Side-chain preferences of a nanobody designed against PemK

The target was the bacterial growth inhibitor PemK: MHKVGDIVLTPFPFTDLSGNKVRPALILGVQGGGDDVAVCFISSIPKNKSHKFDILIDSKDSYFPKTGLKLKSVIKATKIATLDKIVMLGKIGELDDKTMGKVKNVLKTYFEI

The starting nanobody, numbered sequentially rather than by an antibody scheme, was: ELQLVESGGGLVQAGGSLTVSCAASGFPVNEVWMGWSRQAPGKERELVAGIFGEEEPSYADTVKGRFTISRDNAKNTLYLQMNSLKPEDTAMYYCARVDGLRGSNDWELYWGQGTQVTVSG

The predicted pose of the binder on its target:
Amino acid sequence: MHKVGDIVLTPFPFTDLSGNKVRPALILGVQGGGDDVAVCFISSIPKNKSHKFDILIDSKDSYFPKTGLKLKSVIKATKIATLDKIVMLGKIGELDDKTMGKVKNVLKTYFEI
Amino acid sequence: ELQLVESGGGLVQAGGSLTVSCAASGFPVNEVWMGWSRQAPGKERELVAGIFGEEEPSYADTVKGRFTISRDNAKNTLYLQMNSLKPEDTAMYYCARVDGLRGSNDWELYWGQGTQVTVSG
């Protein structure tokens, strides 16, 4: 069962299992009784350029092992997609409440709510 | 050097049980996402089960309660125990891994060669 704050693996681009590429994604919203979940991408390539809506997941943080990520990563909070649960490979970890709070604040700013 | 070798497929009667195995080499099975998919003739590949770290395993709705994914870290082997088999479980079963290590920014999905499971009756 998926919940907001879970980090899951999903095919990329999010269409089917025909390709080799998979990306971690953060669950942002779960529709009750439905098959769809809202996610955003997590990238393992923090560049010197950062978008103001990006949120760092630092591999030095003590919580990092619970995320299931292998490398220092960036939550691309505004790269939002709706996925069918059937194509998701499953949960690899979860985000701590503090970082999830940062994600929620960024989304409020981005959506002007 | 990275290899996934499935085995243990065969013919089994409906209601029966079968365990398929996936021997992995070149990487530890407990450090990556591991899973099983299947593809029946004329159908698209379907994810069956997955396991990662200490998270609860995930299962397709069609196999929940009947199939169990597990791994033996000492033997570096992934298993799929299939109980209460039905003719619609007939498929080629593929071991899979996903790992973001070894020089890629994307996590990469690799499949094994597959092992055939045929359920009669």

All structures and outcomes described here were predicted by computation, and none was measured.

The first mutant combined W107R and L109E in CDR3. W107 had rested against target residues L9, V22, P24, L69, K70 and I92, and L109 against N20 and V22, with backbone hydrogen bonds to V22 and N20, respectively. The mutant was inferior to the starting design by the score and was dropped. It could not be placed reliably on PemK, probably because charged side chains suited this largely nonpolar surface poorly.

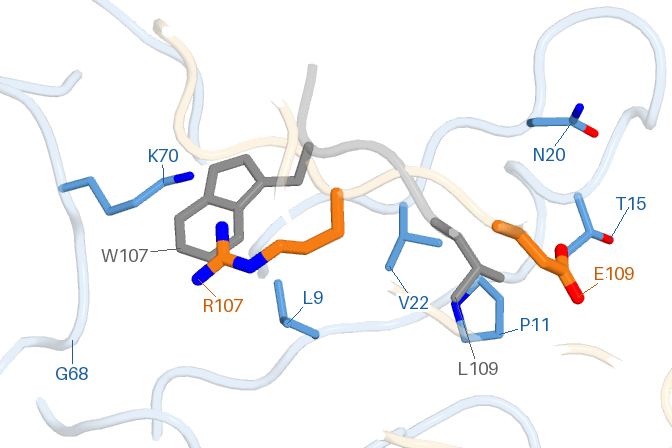
W107R and L109E are shown near target L9, N20, V22 and K70, with old side chains in gray, new ones in orange and target residues in blue. Throughout, dashed lines are the polar contacts of just the one model drawn; the description keeps to bonds found in a majority of the models.

The next mutant paired D106E with L109H. D106 had formed salt bridges with target K21 and R23, while L109 lay against N20 and V22. The predicted effect was strongly negative. No dependable binding mode emerged, and either the longer acid or the more polar histidine may have disturbed the fit along this target strand.

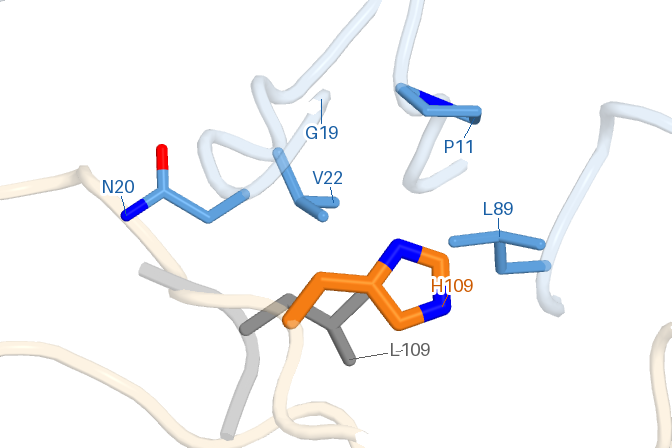
L109H is shown with target N20, V22 and L89.

W33V was then combined with L109Y, which again replaced the leucine beside target V22. In CDR1, W33 had touched target L9 and L89 and hydrogen-bonded to the L89 backbone. This was a much poorer predicted binder, with an uncertain placement. Valine could supply neither the reach nor the hydrogen bond of tryptophan, although crowding by the tyrosine was also plausible.

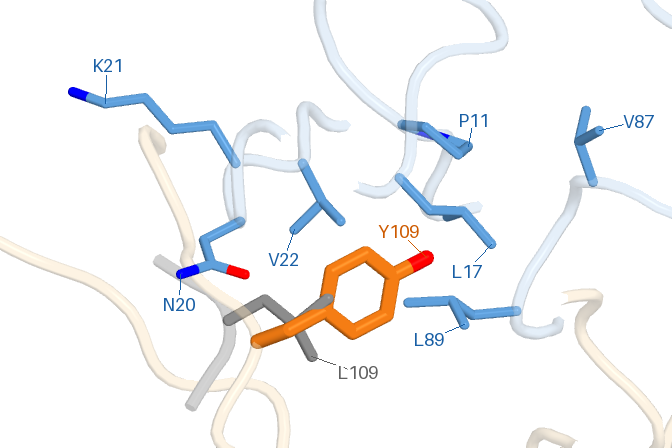
L109Y is shown among target L17, N20, V22 and L89.

G100E added a side chain at a CDR3 position that had made no consistent contact with PemK. The mutant was superior by the score and became the running best. E100 formed a salt bridge with target K70, and this charge pairing probably explained the gain. Elsewhere, binder L47 moved from target L89 to L17 and V87, while binder W33 lost its L9 contact and its hydrogen bond.

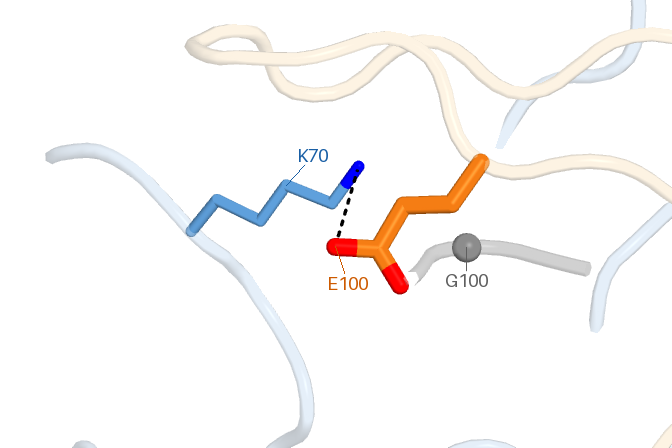
G100E is shown beside target K70, with the old binder superimposed on the new pose.

On this background, S58G in CDR2 was paired with S104D in CDR3. S58 had rested on target I86, and the backbone of S104 had hydrogen-bonded to target K70. The predicted effect was negative. G58 only grazed I86, and D104 scarcely reached K70 and L71, so the weakening of either contact could have been responsible.

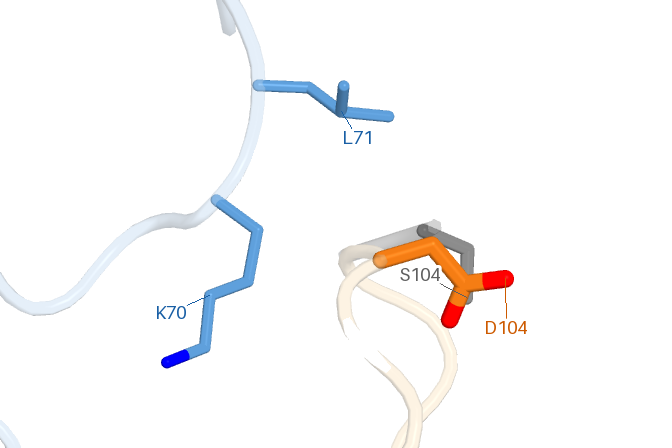
S104D is shown with target K70 and L71.

W33L alone replaced the tryptophan that still lay against target L89. By the score, the mutant was far inferior to the running best. Its position on the target was unresolved, suggesting that hydrophobicity was insufficient here and that the size or shape of the indole ring mattered.

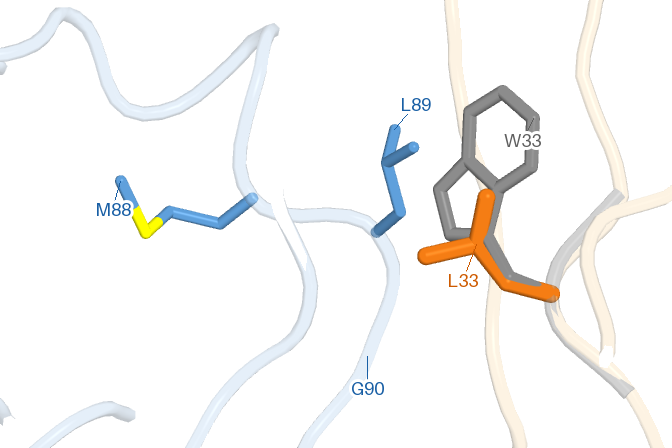
W33L is superimposed on the earlier pose, near target M88, L89 and G90.

L101Y and L109D were made together in CDR3. The L101 backbone had hydrogen-bonded to target K70, while L109 touched target V22 and L89 and paired with the N20 backbone. A much poorer predicted binder resulted, with no reliable placement. Burying a carboxylate between two hydrophobic residues was a likely cost, though the tyrosine's share was unknown.

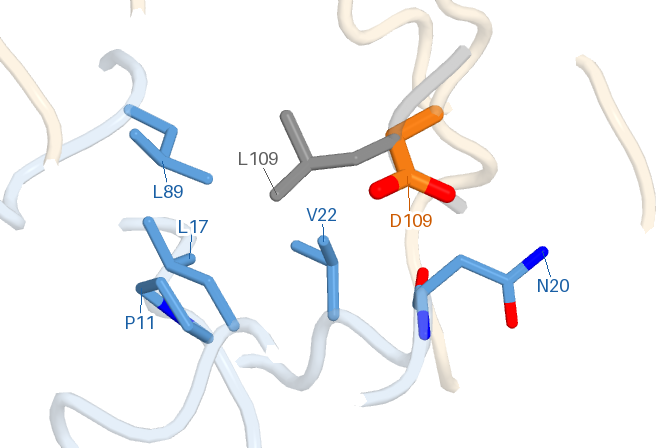
L109D is superimposed on the earlier pose, near target N20, V22 and L89.

G50V and S104Y enlarged two small residues. G50 in CDR2 had just brushed target I86, and S104 had made its backbone hydrogen bond to target K70. Their joint predicted effect was strongly negative. The complex could not be modelled with confidence, perhaps because one or both sites lacked room for the added bulk.

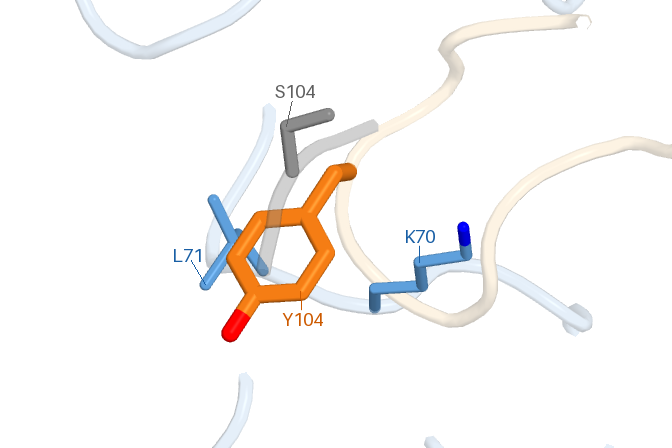
S104Y is superimposed on the earlier pose, beside target K70 and L71.

S58D and E100W replaced the serine on target I86 and the glutamate paired with target K70. This mutant was inferior by the score. The nanobody shifted, with D58 touching target G90 and hydrogen-bonding to the K91 backbone, and W100 lying against K70 and L71. These contacts apparently did not compensate for the salt bridge and the earlier seating.

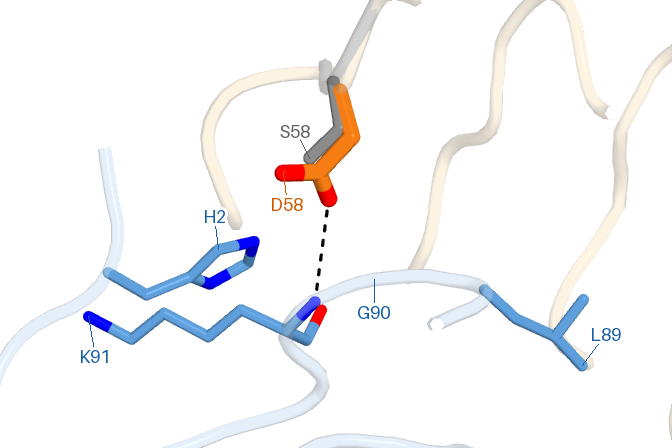
S58D is shown near target L89, G90 and K91, with the old binder superimposed on the new pose.

V98T and W107Y changed two CDR3 residues, the valine touching target L89 and the tryptophan covering target L9, V22, P24, K70 and I92. The mutant was a better predicted binder, and both mutations were carried forward. T98 retained L89, and Y107 kept L9, V22 and the backbone pairing. Binder N105 gained contact with target P24, D106 with target K21, and E55 with the target K91 backbone. The smaller ring may have let its neighbours settle closer, but neither mutation was tested alone.

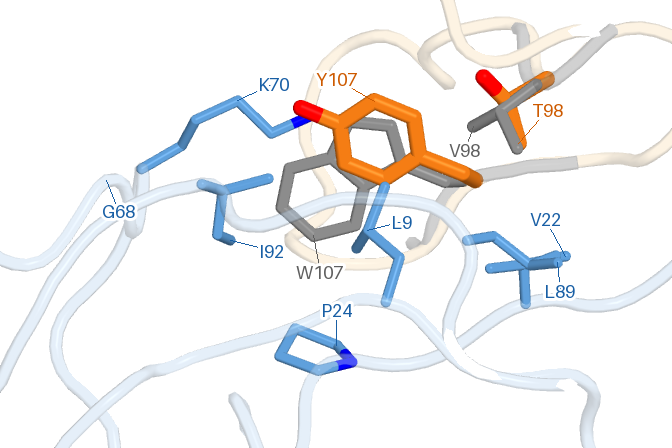
W107Y and V98T are shown with target L9, V22, P24 and L89.

Y59F in CDR2 was next combined with D99I in CDR3. Y59 had made only marginal contact with target I86, and D99 had no persistent target partner. The predicted effect was positive, making this mutant the running best. F59 remained marginal and I99 found no partner either, so the contacts did not explain the improvement.

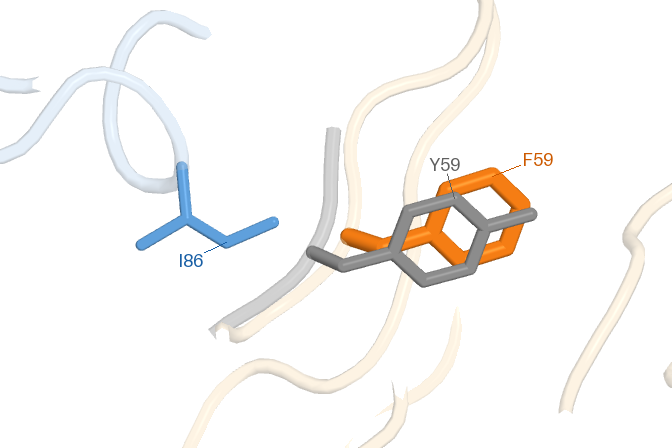
Y59F is shown beside target I86.

E100W and S104F replaced the salt-bridge partner of target K70 and a serine that now only skimmed target K70 and L71. The mutant proved far inferior by the score. W100 lay on K70 and L71, F104 hardly reached L71, and the nanobody shifted, taking its S58 off target I86. Loss of the charge pair was again a plausible cause, though the phenylalanine may have contributed.

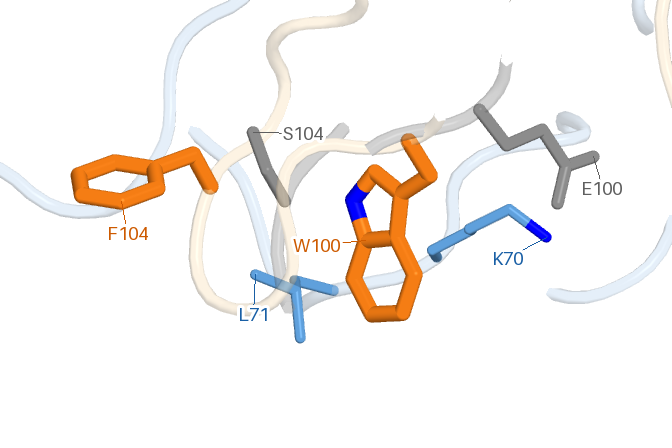
E100W and S104F are shown with target K70 and L71.

S104Q and Y107M altered the same peripheral serine and the tyrosine resting on target L9 and V22. Together they gave a poorer predicted binder. Q104 added no firm contact, while M107 kept L9 and the backbone hydrogen bond but no longer packed against V22. Binder T98 also lost target L89. A flexible methionine probably covered this surface less well than a ring.

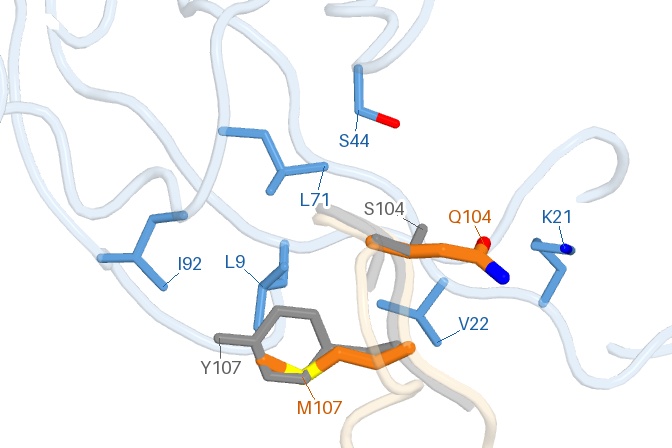
Y107M and S104Q are shown with target L9, V22, S44 and L71.

S104T added a methyl group to the serine at the edge of target K70 and L71. The predicted effect was neutral, and serine was retained. T104 hydrogen-bonded to target S44 and, through its backbone, to K70, but binder D106 lost its salt bridge with target K21. The gains and losses may have cancelled.

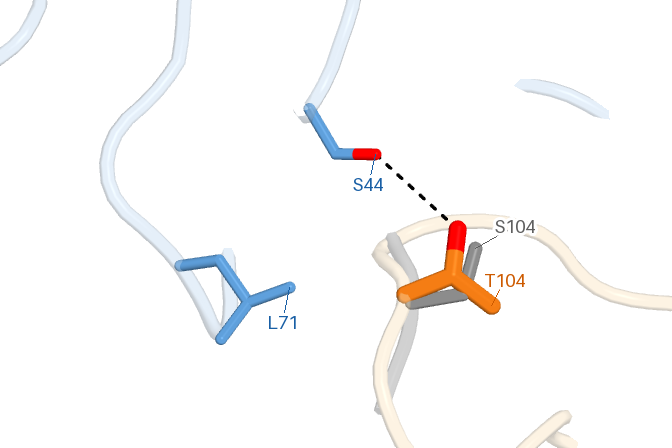
S104T is shown with target S44 and L71.

E100L and Y107W replaced the glutamate paired with target K70 and restored tryptophan over target L9 and V22. The score placed this mutant as far inferior to the running best. L100 touched K70 without pairing its charge, and W107 kept the tyrosine's contacts, but binder N105 lost target P24 and D106 lost its salt bridge with target R23. Both the missing acid and displacement of neighbours by the larger ring were credible explanations.

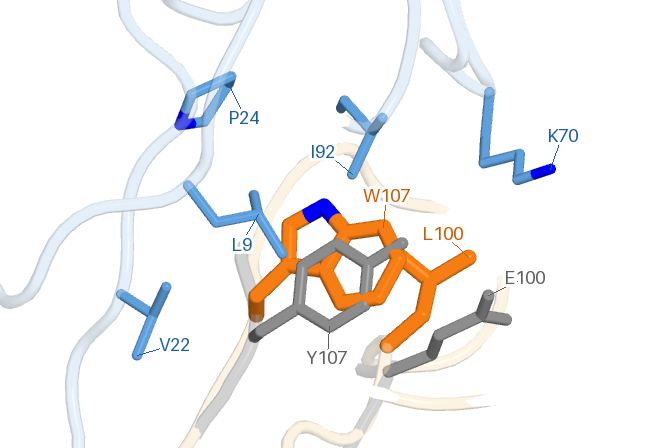
Y107W and E100L are shown with target L9, V22, P24 and K70.

S58T modified the serine lying against target I86. The mutant was about equivalent by the score and was not adopted. T58 preserved that contact, although binder L109 lost target L89, suggesting that either small hydroxyl-bearing residue could serve.

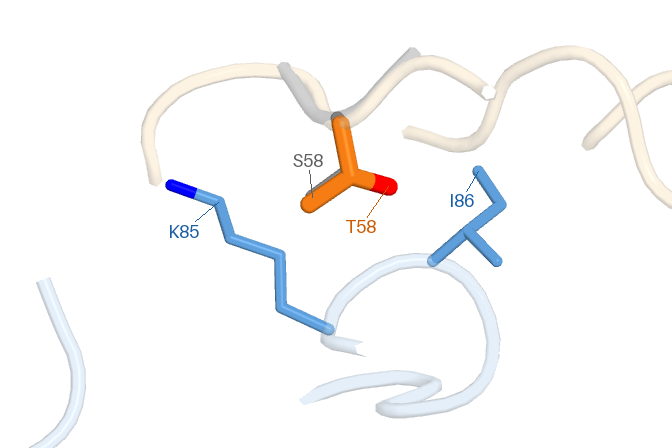
S58T is shown beside target K85 and I86.

E55Y in CDR2 was paired with S104R. E55 had hydrogen-bonded to the target K91 backbone, and S104 had lightly touched target K70 and L71. The result was a much poorer predicted binder. In a shifted pose, Y55 contacted target K91, I92 and G93 and bonded to the K66 backbone, while R104 approached target R23. Framework residues R45 and L47 of the binder both lost target L17. Repulsion between R104 and R23, or the lost framework packing, may have outweighed the tyrosine's contacts.

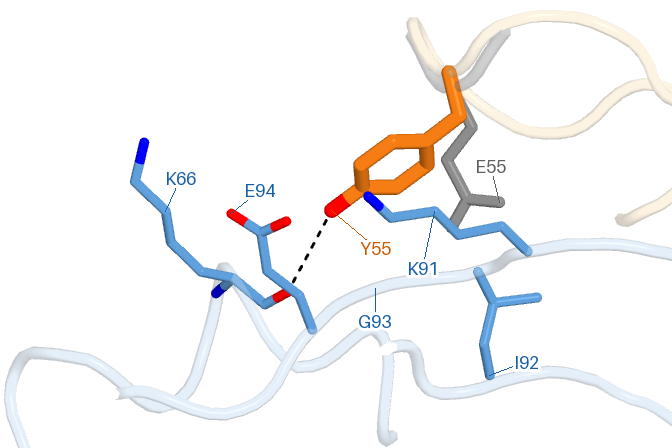
E55Y is shown near target K66, K91, I92 and G93, with the old binder superimposed on the new pose.

G103D replaced a CDR3 glycine that had only brushed target L71. The predicted effect was negligible, and the running best stood. D103 made similarly little contact, probably leaving its charge exposed to solvent.

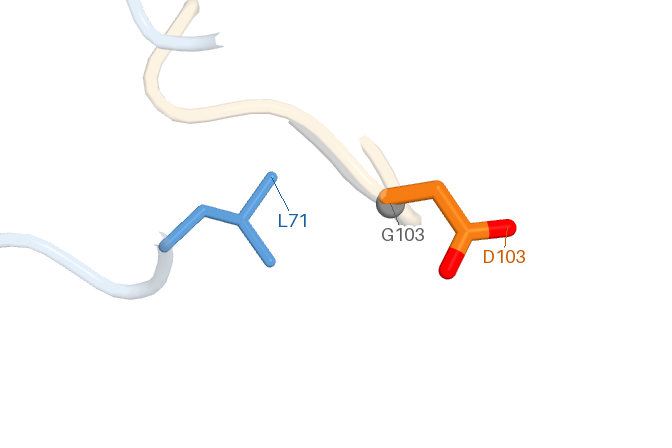
G103D is shown beside target L71.

The best design overall carried Y59F, V98T, D99I, E100 from G100E, and W107Y: ELQLVESGGGLVQAGGSLTVSCAASGFPVNEVWMGWSRQAPGKERELVAGIFGEEEPSFADTVKGRFTISRDNAKNTLYLQMNSLKPEDTAMYYCARTIELRGSNDYELYWGQGTQVTVSG

It was far superior to the starting design by the score, and its interface was modelled with confidence.

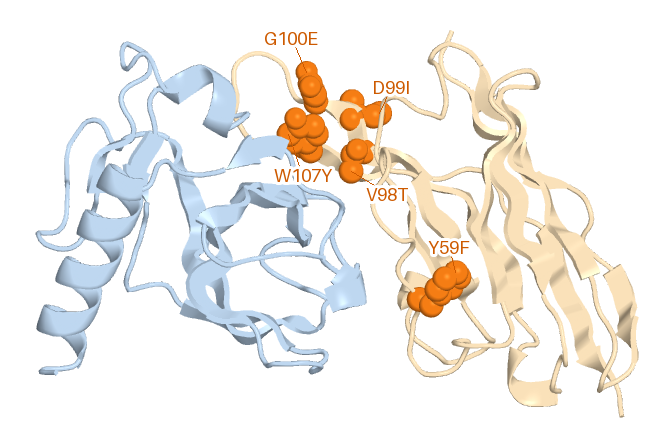
The whole final complex is shown with the target in pale blue, the binder in pale orange and side chains that differ from the start as orange spheres.

Taken together, the predictions favored a CDR3 that paired its backbone with target N20 and V22, covered the hydrophobic surface of L9, V22 and L89, and presented acids to the surrounding basic residues. In the binder, this meant glutamate at 100 for target K70, aspartate at 106 for target K21 and R23, leucine at 109, and an aromatic ring at 107, preferably tyrosine accompanied by T98. Binder N105 added hydrogen bonds to target K70, L71 and S73. Outside CDR3, they favored tryptophan at 33 against target L89 and serine or threonine at 58 against target I86, in a pose where framework R45, L47 and W111 met target L17. Single mutations supported the preferences at 33 and 100, whereas those at 106, 107 and 109 rested on double mutants, as did the unexplained benefit of F59 with I99.

The predictions disfavored shrinking binder W33, and also double mutants that exchanged E100 for a hydrophobic residue, put a charge at 107 or 109, or placed a bulky or charged residue at 104. Added contacts alone did not ensure a better predicted binder, and the favored designs kept the charge pairs and the hydrophobic core in place together.